User: The target is the MPN domain-containing protein from Paramecium.

Target sequence: MDSQLEQVSVDIQKIVYKKAMLHACKYATEDVIGILIGQINDTHVNIVDAYPLFHSRVSLNTLEVSLDIISSELQSDRKIIGVYEARANARGIMSNIAQEILNNINQKQAIVMRISQIEVDDIPLLNAKIVSQNENVKYVINSSSTLEWWVIQDCLKAGLHWKIIDFDAHFENVQLNFRNQYLE

Starting minibinder: MDKDDPRYKYLKAGLIVTKDQHGKLSPEQLEELLAVAQEKTGYTRDEVIEVIKEDPEFKEAFLNN

Here is the predicted structure of the unmutated complex.
């Protein structure tokens, strides 16, 4: 057995799943991308928030501006630690924008959350799964809660995904609040 | 149980996503899953466990830990 894999424990706040998955649900026919916020070290990642970024193709300049805006408001104990992406019907290749975010973080344990559609009895379901970008890193999810999918379904029934604001929307109307605190 | 019941389909969907996201569950995680599944579906604990036992992958992930 390969005992040399670095195990990285991961904690994920419920709000992270809410923002990321509802973002994907609002734009179910598009590719979406966003960032993950929290703390990261060699053995532990604590994912505490997310910011929806895009549901359209954007330039690297637009990405840089978005990251600068978010970084400027983060509390001192928080930083950009990962990316989430939903690529409906995509064949598993990470987008160039997601790769650029990961390159900027430059940590082997940086988080990639893949939101994908799986089918059960011809019913499509959205699923959020953390994937390793480095074969030497194994994530152990310290999920003390198995509630995140169940909570997302309640949010969808209430239509809360329609209220998600990403940076695409914010750049069209700067009065739109990209923090999505109504989900908290 | 009636497999065409919307509650059954909802339970199955939740179990599938839970297994895919978390893999094997600790006993504490299993109790949390059973509680939320009962709350959201109205099935009893035993009924939820019966659905879990119907699928060897659910049984392995949730009950063999």
């Amino acid at each position: 057995m390969d005992s040399q894999l670095e195990q990285v424990s991961v904690d994920i706040q419920k709000i992270v799943y809410k923002k990321a998955m509802l973002h994907a649900c609002k734009y179910a026919t598009e590719d979406v991308i966003g960032i993950l916020i929290g703390q990261i070290n060699d053995t532990h990642v604590n994912i505490v928030d997310a910011y929806p970024l895009f549901h359209s193709r954007v330039s690297l300049n637009t990405l840089e501006v978005s990251l600068d805006i978010i970084s400027s408001e983060l509390q001192s104990d928080r930083k950009i630690i990962g990316v989430y992406e939903a690529r409906a019907n995509a064949r598993g290749i990470m987008s160039n924008i997601a790769q650029e975010i990961l390159n900027n973080i430059n940590q082997k344990q940086a988080i990639v959350m893949r939101i994908s559609q799986i089918e059960v009895d011809d019913i499509p379901l959205l699923n959020a799964k953390i994937v390793s970008q480095n074969e030497n890193v194994k994530y152990v999810i310290n999920s003390s809660s198995t509630l995140e999918w169940w909570v997302i379904q309640d949010c969808l029934k209430a239509g809360l995904h329609w209220k998600i604001i990403d940076f695409d929307a914010h750049f069209e109307n700067v009065q739109l609040n990209f923090r999505n605190q109504y989900l908290e | 149980m009636d497999k065409d019941d919307p509650r059954y389909k909802y339970l199955k969907a939740g179990l599938i996503v839970t297994k895919d996201q978390h893999g094997k569950l600790s006993p504490e995680q299993l109790e949390e899953l059973l509680a939320v599944a009962q709350e959201k579906t109205g099935y009893t604990r035993d009924e939820v466990i019966e659905v879990i036992k119907e699928d060897p992958e659910f049984k392995e992930a949730f009950l063999n830990n």

Expert: All structures and binding changes here are computational predictions, not experimental observations.

User: How does Y10K/D20N/Q21I change predicted affinity?

Expert: Predicted affinity falls. The binder's Tyr10 lies against the target's Trp149, Trp150 and Gln153, while Asp20 and Gln21 hydrogen-bond to target Asn127. Losing the aromatic ring or altering those polar groups may hurt, but the variant's pose is uncertain.

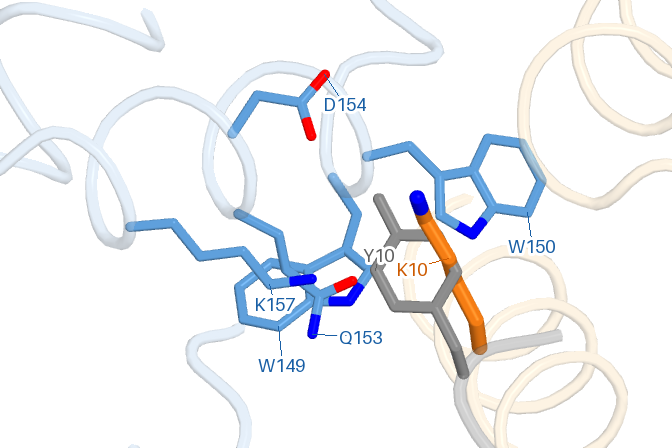
Y10K near target Trp149, Trp150 and Gln153, with the old side chain gray, the new one orange and target residues blue. Each close-up shows one of several predicted models, with close polar atoms joined by dashes; a bond that most other predictions lack is treated as absent in the text.

User: Up, down or flat: what is predicted for Q29E/K40T?

Expert: Flat. Binder Gln29 hydrogen-bonds to the target's Ser143 backbone, and Lys40 touches target Trp150 and pairs with Asp154. Threonine cannot make that salt bridge, so it may be dispensable, though the new contacts are unresolved.

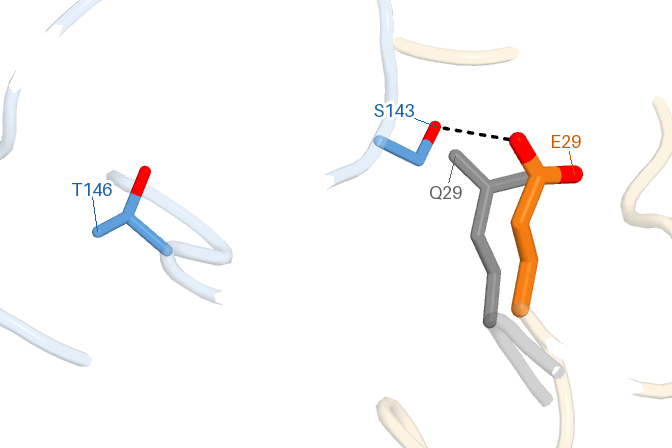
Q29E near target Ser143 and Thr146.

User: What is the predicted effect of L15D/I16V/Q29L?

Expert: Negative. No reliable pose emerges. Leucine cannot keep Gln29's hydrogen bond, valine offers less bulk to target Val120, and aspartate adds charge near target Trp150. Any of these could contribute.

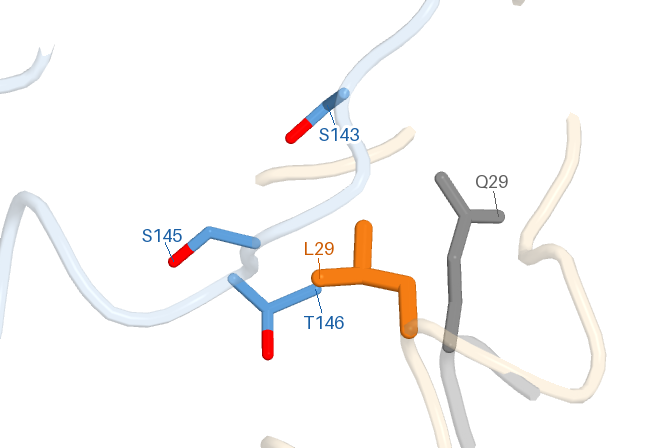
Q29L laid onto the earlier pose, near target Ser143, Ser145 and Thr146.

User: Is L25N/E32T/K40R expected to increase affinity?

Expert: No, a decrease is expected. Binder Leu25 rests on target Thr146, and Glu32 hydrogen-bonds to Ser145 and the Thr146 backbone. Arginine preserves the charge at 40, but asparagine is polar and threonine may not reach. The new arrangement is uncertain.

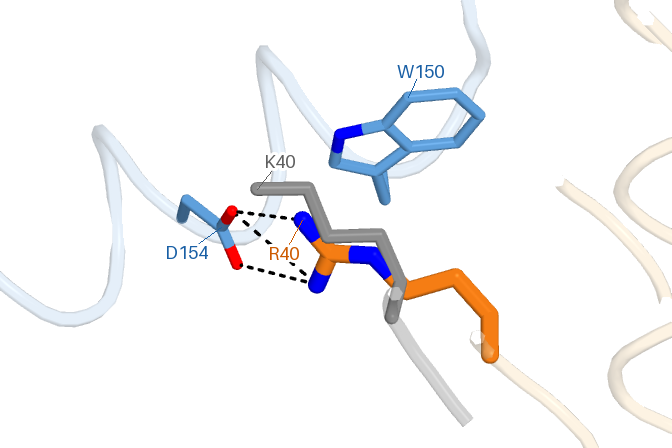
K40R near target Trp150 and Asp154.

User: What happens to predicted affinity with A13L/T18K/Q29F?

Expert: It falls, and no dependable pose explains why. The binder's Ala13 nestles against target Leu125 and Trp149, and Thr18 touches target Thr146. All three replacements are larger, and phenylalanine also gives up Gln29's hydrogen bond.

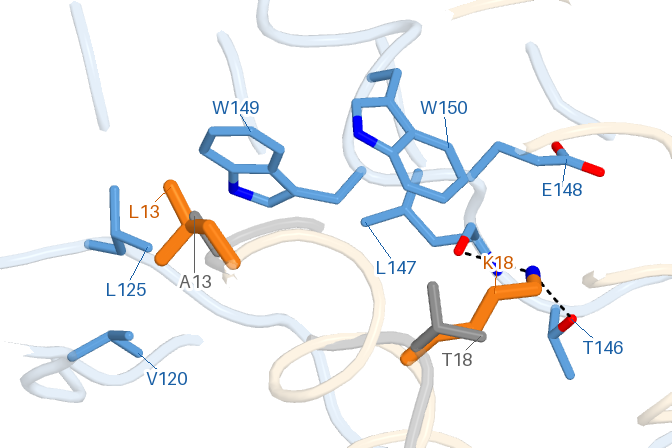
A13L and T18K near target Leu125, Thr146 and Trp149.

User: Does L25Y/L33A send predicted binding up, down or leave it flat?

Expert: Down. Binder Leu25 and Leu33 contact target Thr146 and Trp150 respectively. Alanine probably covers less of the tryptophan ring, although the variant cannot be placed with confidence.

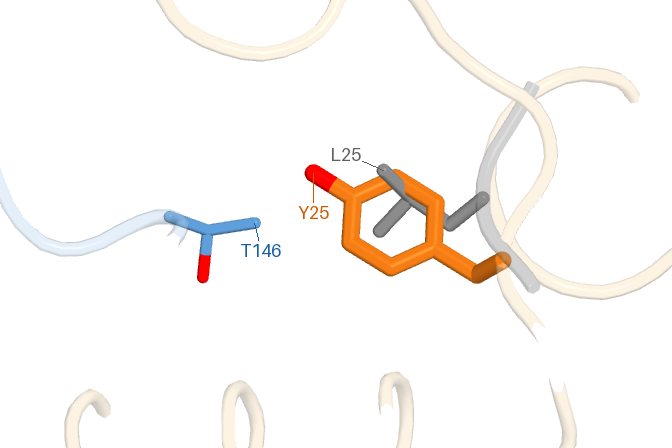
L25Y laid onto the earlier pose, near target Thr146.

User: What is the computed effect of L11E/A13I?

Expert: Negative. Glutamate puts a charge where binder Leu11 grazes target Trp150, and branched isoleucine suits a helix less well than Ala13. With the pose unsettled, both explanations are tentative.

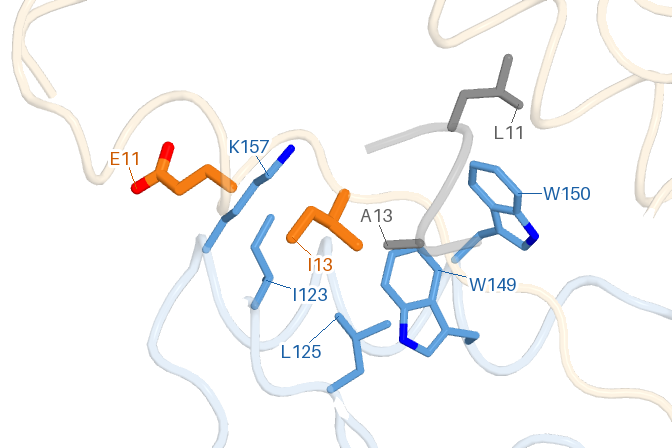
A13I and L11E laid onto the earlier pose, near target Leu125, Trp149 and Trp150.

User: Should A13F/H22F/Q29K raise predicted affinity?

Expert: No change is expected. Binder Phe13 keeps target Leu125 and Trp149 and also reaches Val120 and Ile123, so a large side chain can fit. Lys29 retains the bond to target Ser143. However, Phe22 loses histidine's hydrogen bonds to target Ser143 and Glu148, and Gln21 loses its bond to Asn127. Gains and losses may cancel.

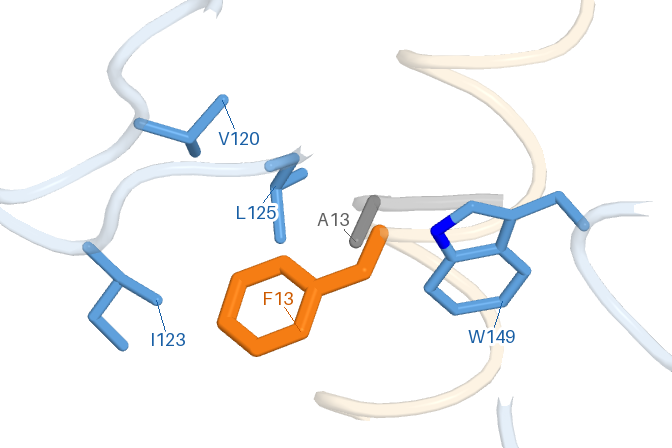
A13F near target Val120, Ile123, Leu125 and Trp149.

User: Describe the predicted affinity change for Y10L/E32S/T41W.

Expert: Predicted affinity holds steady. Leucine might preserve some of Tyr10's hydrophobic contact, and tryptophan at 41 might reach target Trp150, offsetting the shorter side chain at 32. The pose is too uncertain to tell.

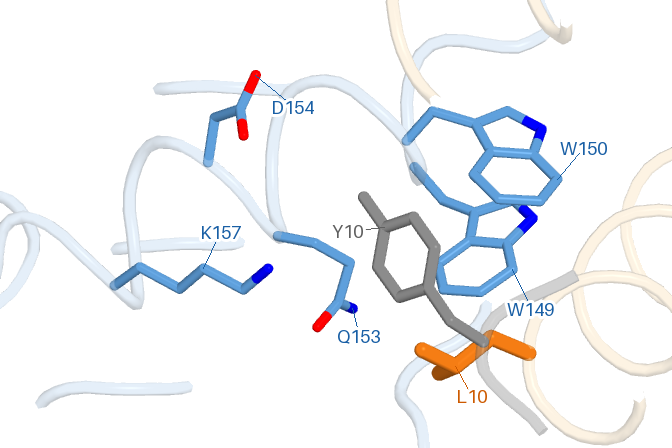
Y10L near target Trp149, Trp150 and Gln153.

User: Up, down or flat for predicted binding with Q38M/K53E/F58L?

Expert: Up, and this becomes the running best. These positions, in the binder's second, third and fourth helices, make no lasting target contact before or after. The contacts don't explain the gain; an effect on the binder's fold is possible.

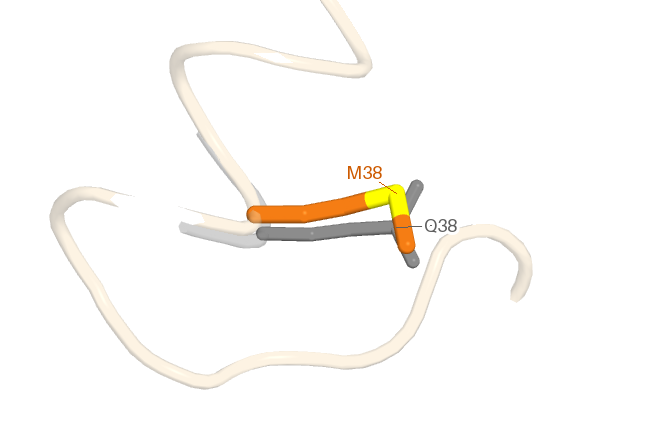
Q38M, with no target residue close enough to draw.

User: On that background, what is the predicted effect of L11S/I16L/L33I?

Expert: Strongly negative. Binder Ile16 meets target Val120, and Leu33 now touches both Thr146 and Trp150. Swapping isomers changes shape, which may spoil those fits, while serine removes hydrophobic bulk at 11. No trustworthy pose is available.

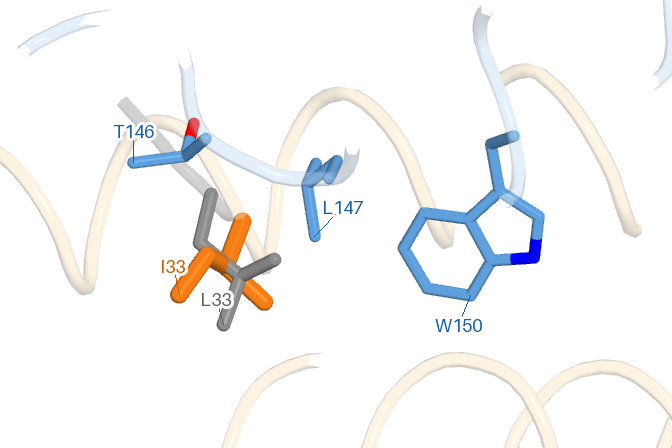
L33I near target Thr146, Leu147 and Trp150.

User: Is Q21Y/L25Y expected to strengthen binding?

Expert: No, weaker binding is expected. Binder Tyr21 lies against target Tyr17, Ala128 and Leu147, but loses glutamine's hydrogen bonds to Asn127 and the Ala128 backbone. Binder positions 25 and 18 both leave target Thr146. The new packing apparently doesn't compensate.

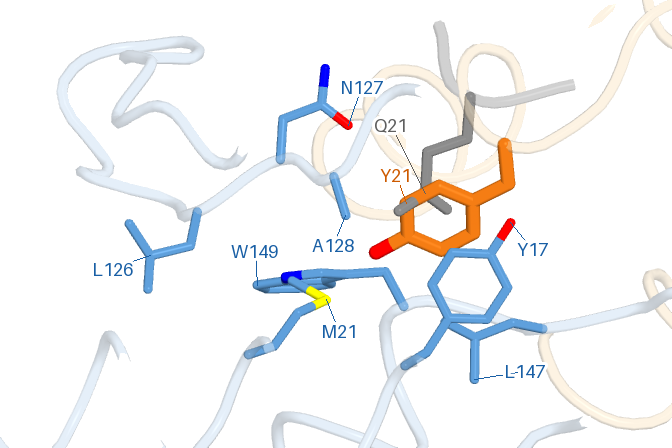
Q21Y near target Tyr17, Asn127, Ala128 and Leu147.

User: How does predicted affinity respond to L25M/L33I?

Expert: It falls. Binder Ile33 keeps target Thr146 but loses Trp150, while Met25 and Thr18 lose contact with Thr146. Leucine's shape may serve better at either changed position.

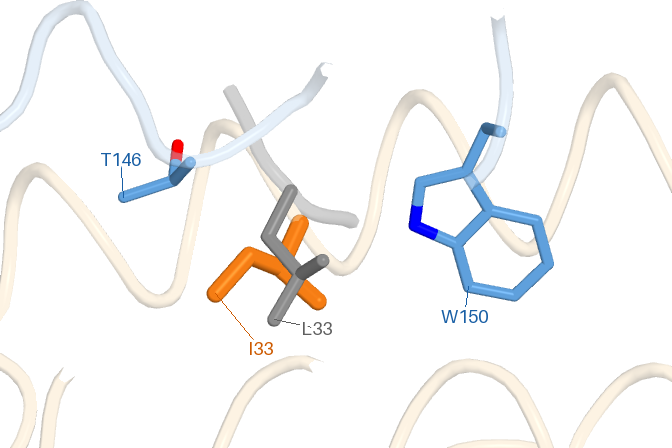
L33I near target Thr146 and Trp150.

User: Is the prediction for D20N/E53K up, down or flat?

Expert: Sharply up, making this the running best. Binder Asn20 gives up aspartate's salt bridge to target Lys129, keeps the hydrogen bond to Asn127 and gains contact with Ile118, where a neutral side chain may sit more comfortably. Binder Lys12 gains a salt bridge to target Asp121, although Glu57 also nears that like charge and Gln21 loses its Asn127 bond.

E53K restores the original lysine, away from the interface. Neither change is isolated, and D20N also appears in the weaker Y10K/D20N/Q21I design, so context seems to matter.

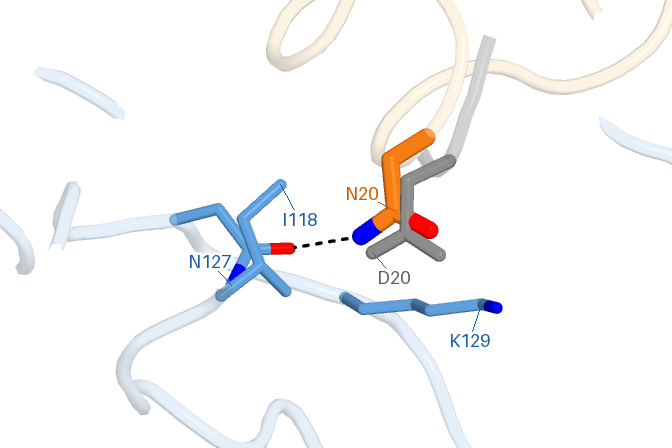
D20N near target Ile118, Asn127 and Lys129.

User: From there, what is the predicted effect of G14M/Q29L or two?

Expert: Very negative. Binder Gly14 just brushes target Trp149 and Trp150, so methionine may crowd them, and Leu29 cannot hydrogen-bond to target Ser143. The pose remains unresolved.

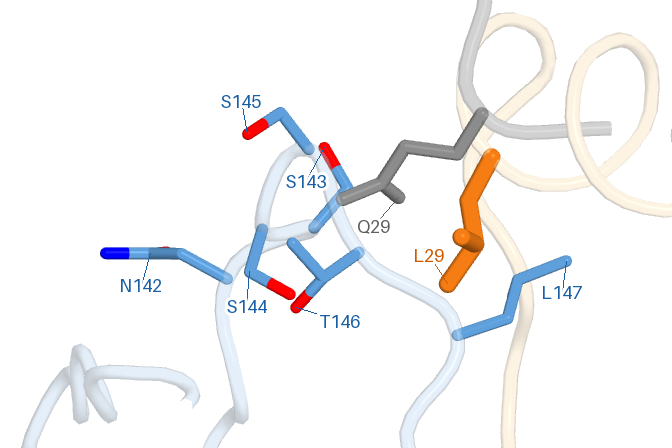
Q29L near target Ser143, Ser144 and Ser145.

User: Is an affinity increase expected from L11M/Q21V/Q29G?

Expert: No, a large decrease is expected. Binder Met11 only skims target Trp150, as leucine does. Val21 trades target Asn127 for Tyr17, and Gly29 loses the Ser143 bond and may loosen its helix. Binder Lys12 also stops packing against target Val120 and Asp121.

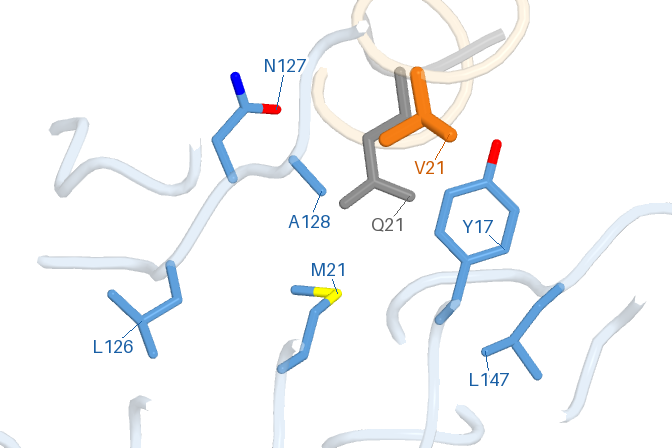
Q21V near target Tyr17, Asn127 and Ala128.

User: What does L33F/A37V/K40P do to predicted affinity?

Expert: It falls steeply. All three original binder residues lie against target Trp150. Larger side chains may crowd the ring, while proline removes the salt bridge to target Asp154 and probably disrupts the helix. The variant has no reliable placement.

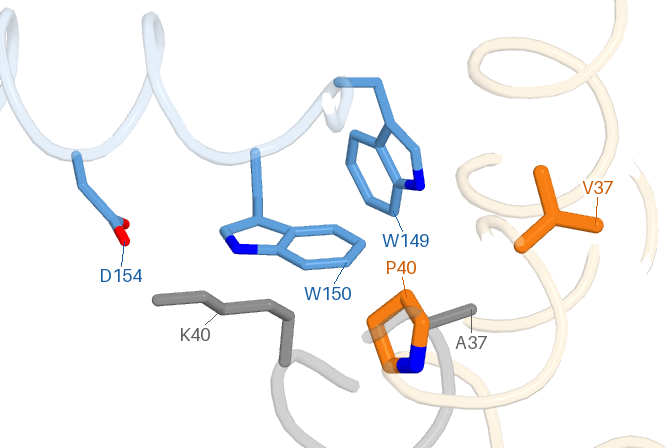
K40P and A37V near target Trp149, Trp150 and Asp154.

User: Up, down or flat: where does L11V/N20H take predicted binding?

Expert: Far down. Binder Val11 remains marginal to target Trp150. His20 touches target Val120 instead of Ile118 and loses the Asn127 hydrogen bond, and Lys12's salt bridge to target Asp121 disappears. New contacts elsewhere apparently cannot make up for this.

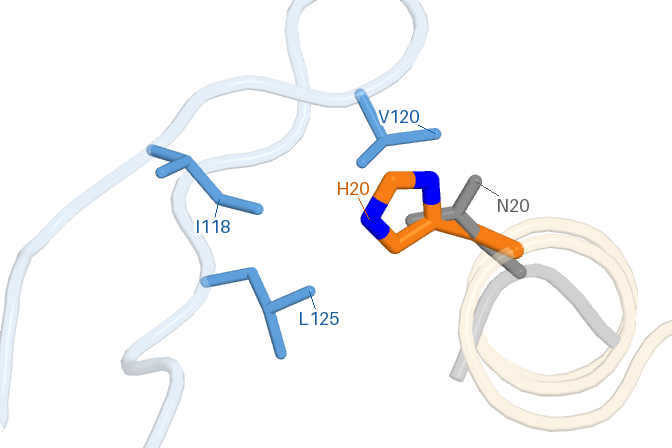
N20H near target Ile118, Val120 and Leu125, with the old binder laid onto the new pose.

User: Which design is best overall, and what does this target want?

Expert: The D20N/E53K design, predicted to bind far better than the start. Its net changes are D20N/Q38M/F58L.

Final sequence: MDKDDPRYKYLKAGLIVTKNQHGKLSPEQLEELLAVAMEKTGYTRDEVIEVIKEDPELKEAFLNN

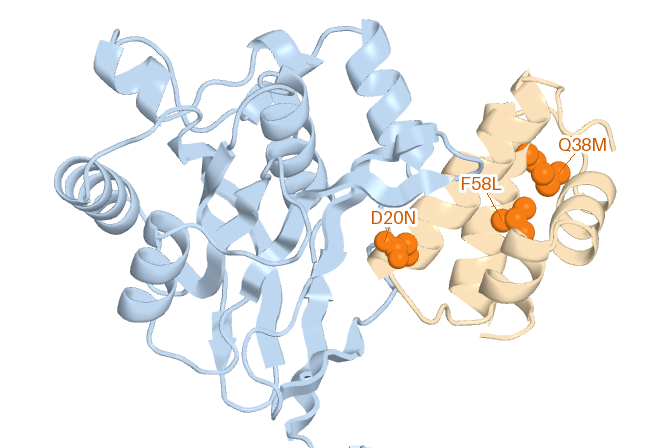
The whole final complex, with the target pale blue, the binder pale orange and side chains differing from the start as orange spheres.

The predictions favor hydrophobic cover for the target's Trp149 and Trp150, supplied by binder Tyr10, Ala13 and Val17 in the first helix and Leu33, Val36 and Ala37 in the second. Ala13, Ile16 and Val17 also cover the strand patch formed by target Ile118, Val120 and Leu125.

Around that core, they favor polar binder side chains: Asn20 bonding to target Asn127, Gln21 beside it, and a polar residue at 29 facing target Ser143. Binder Lys12 and Lys40 pair with target Asp121 and Asp154, though Lys40 appears replaceable on the starting design.

They disfavor designs that replace binder Leu11, Gln21, Leu25 or Leu33, put leucine, phenylalanine or glycine at 29, or introduce bulk at 14 or proline at 40. Because every design combines changes, these preferences are inferences about individual positions.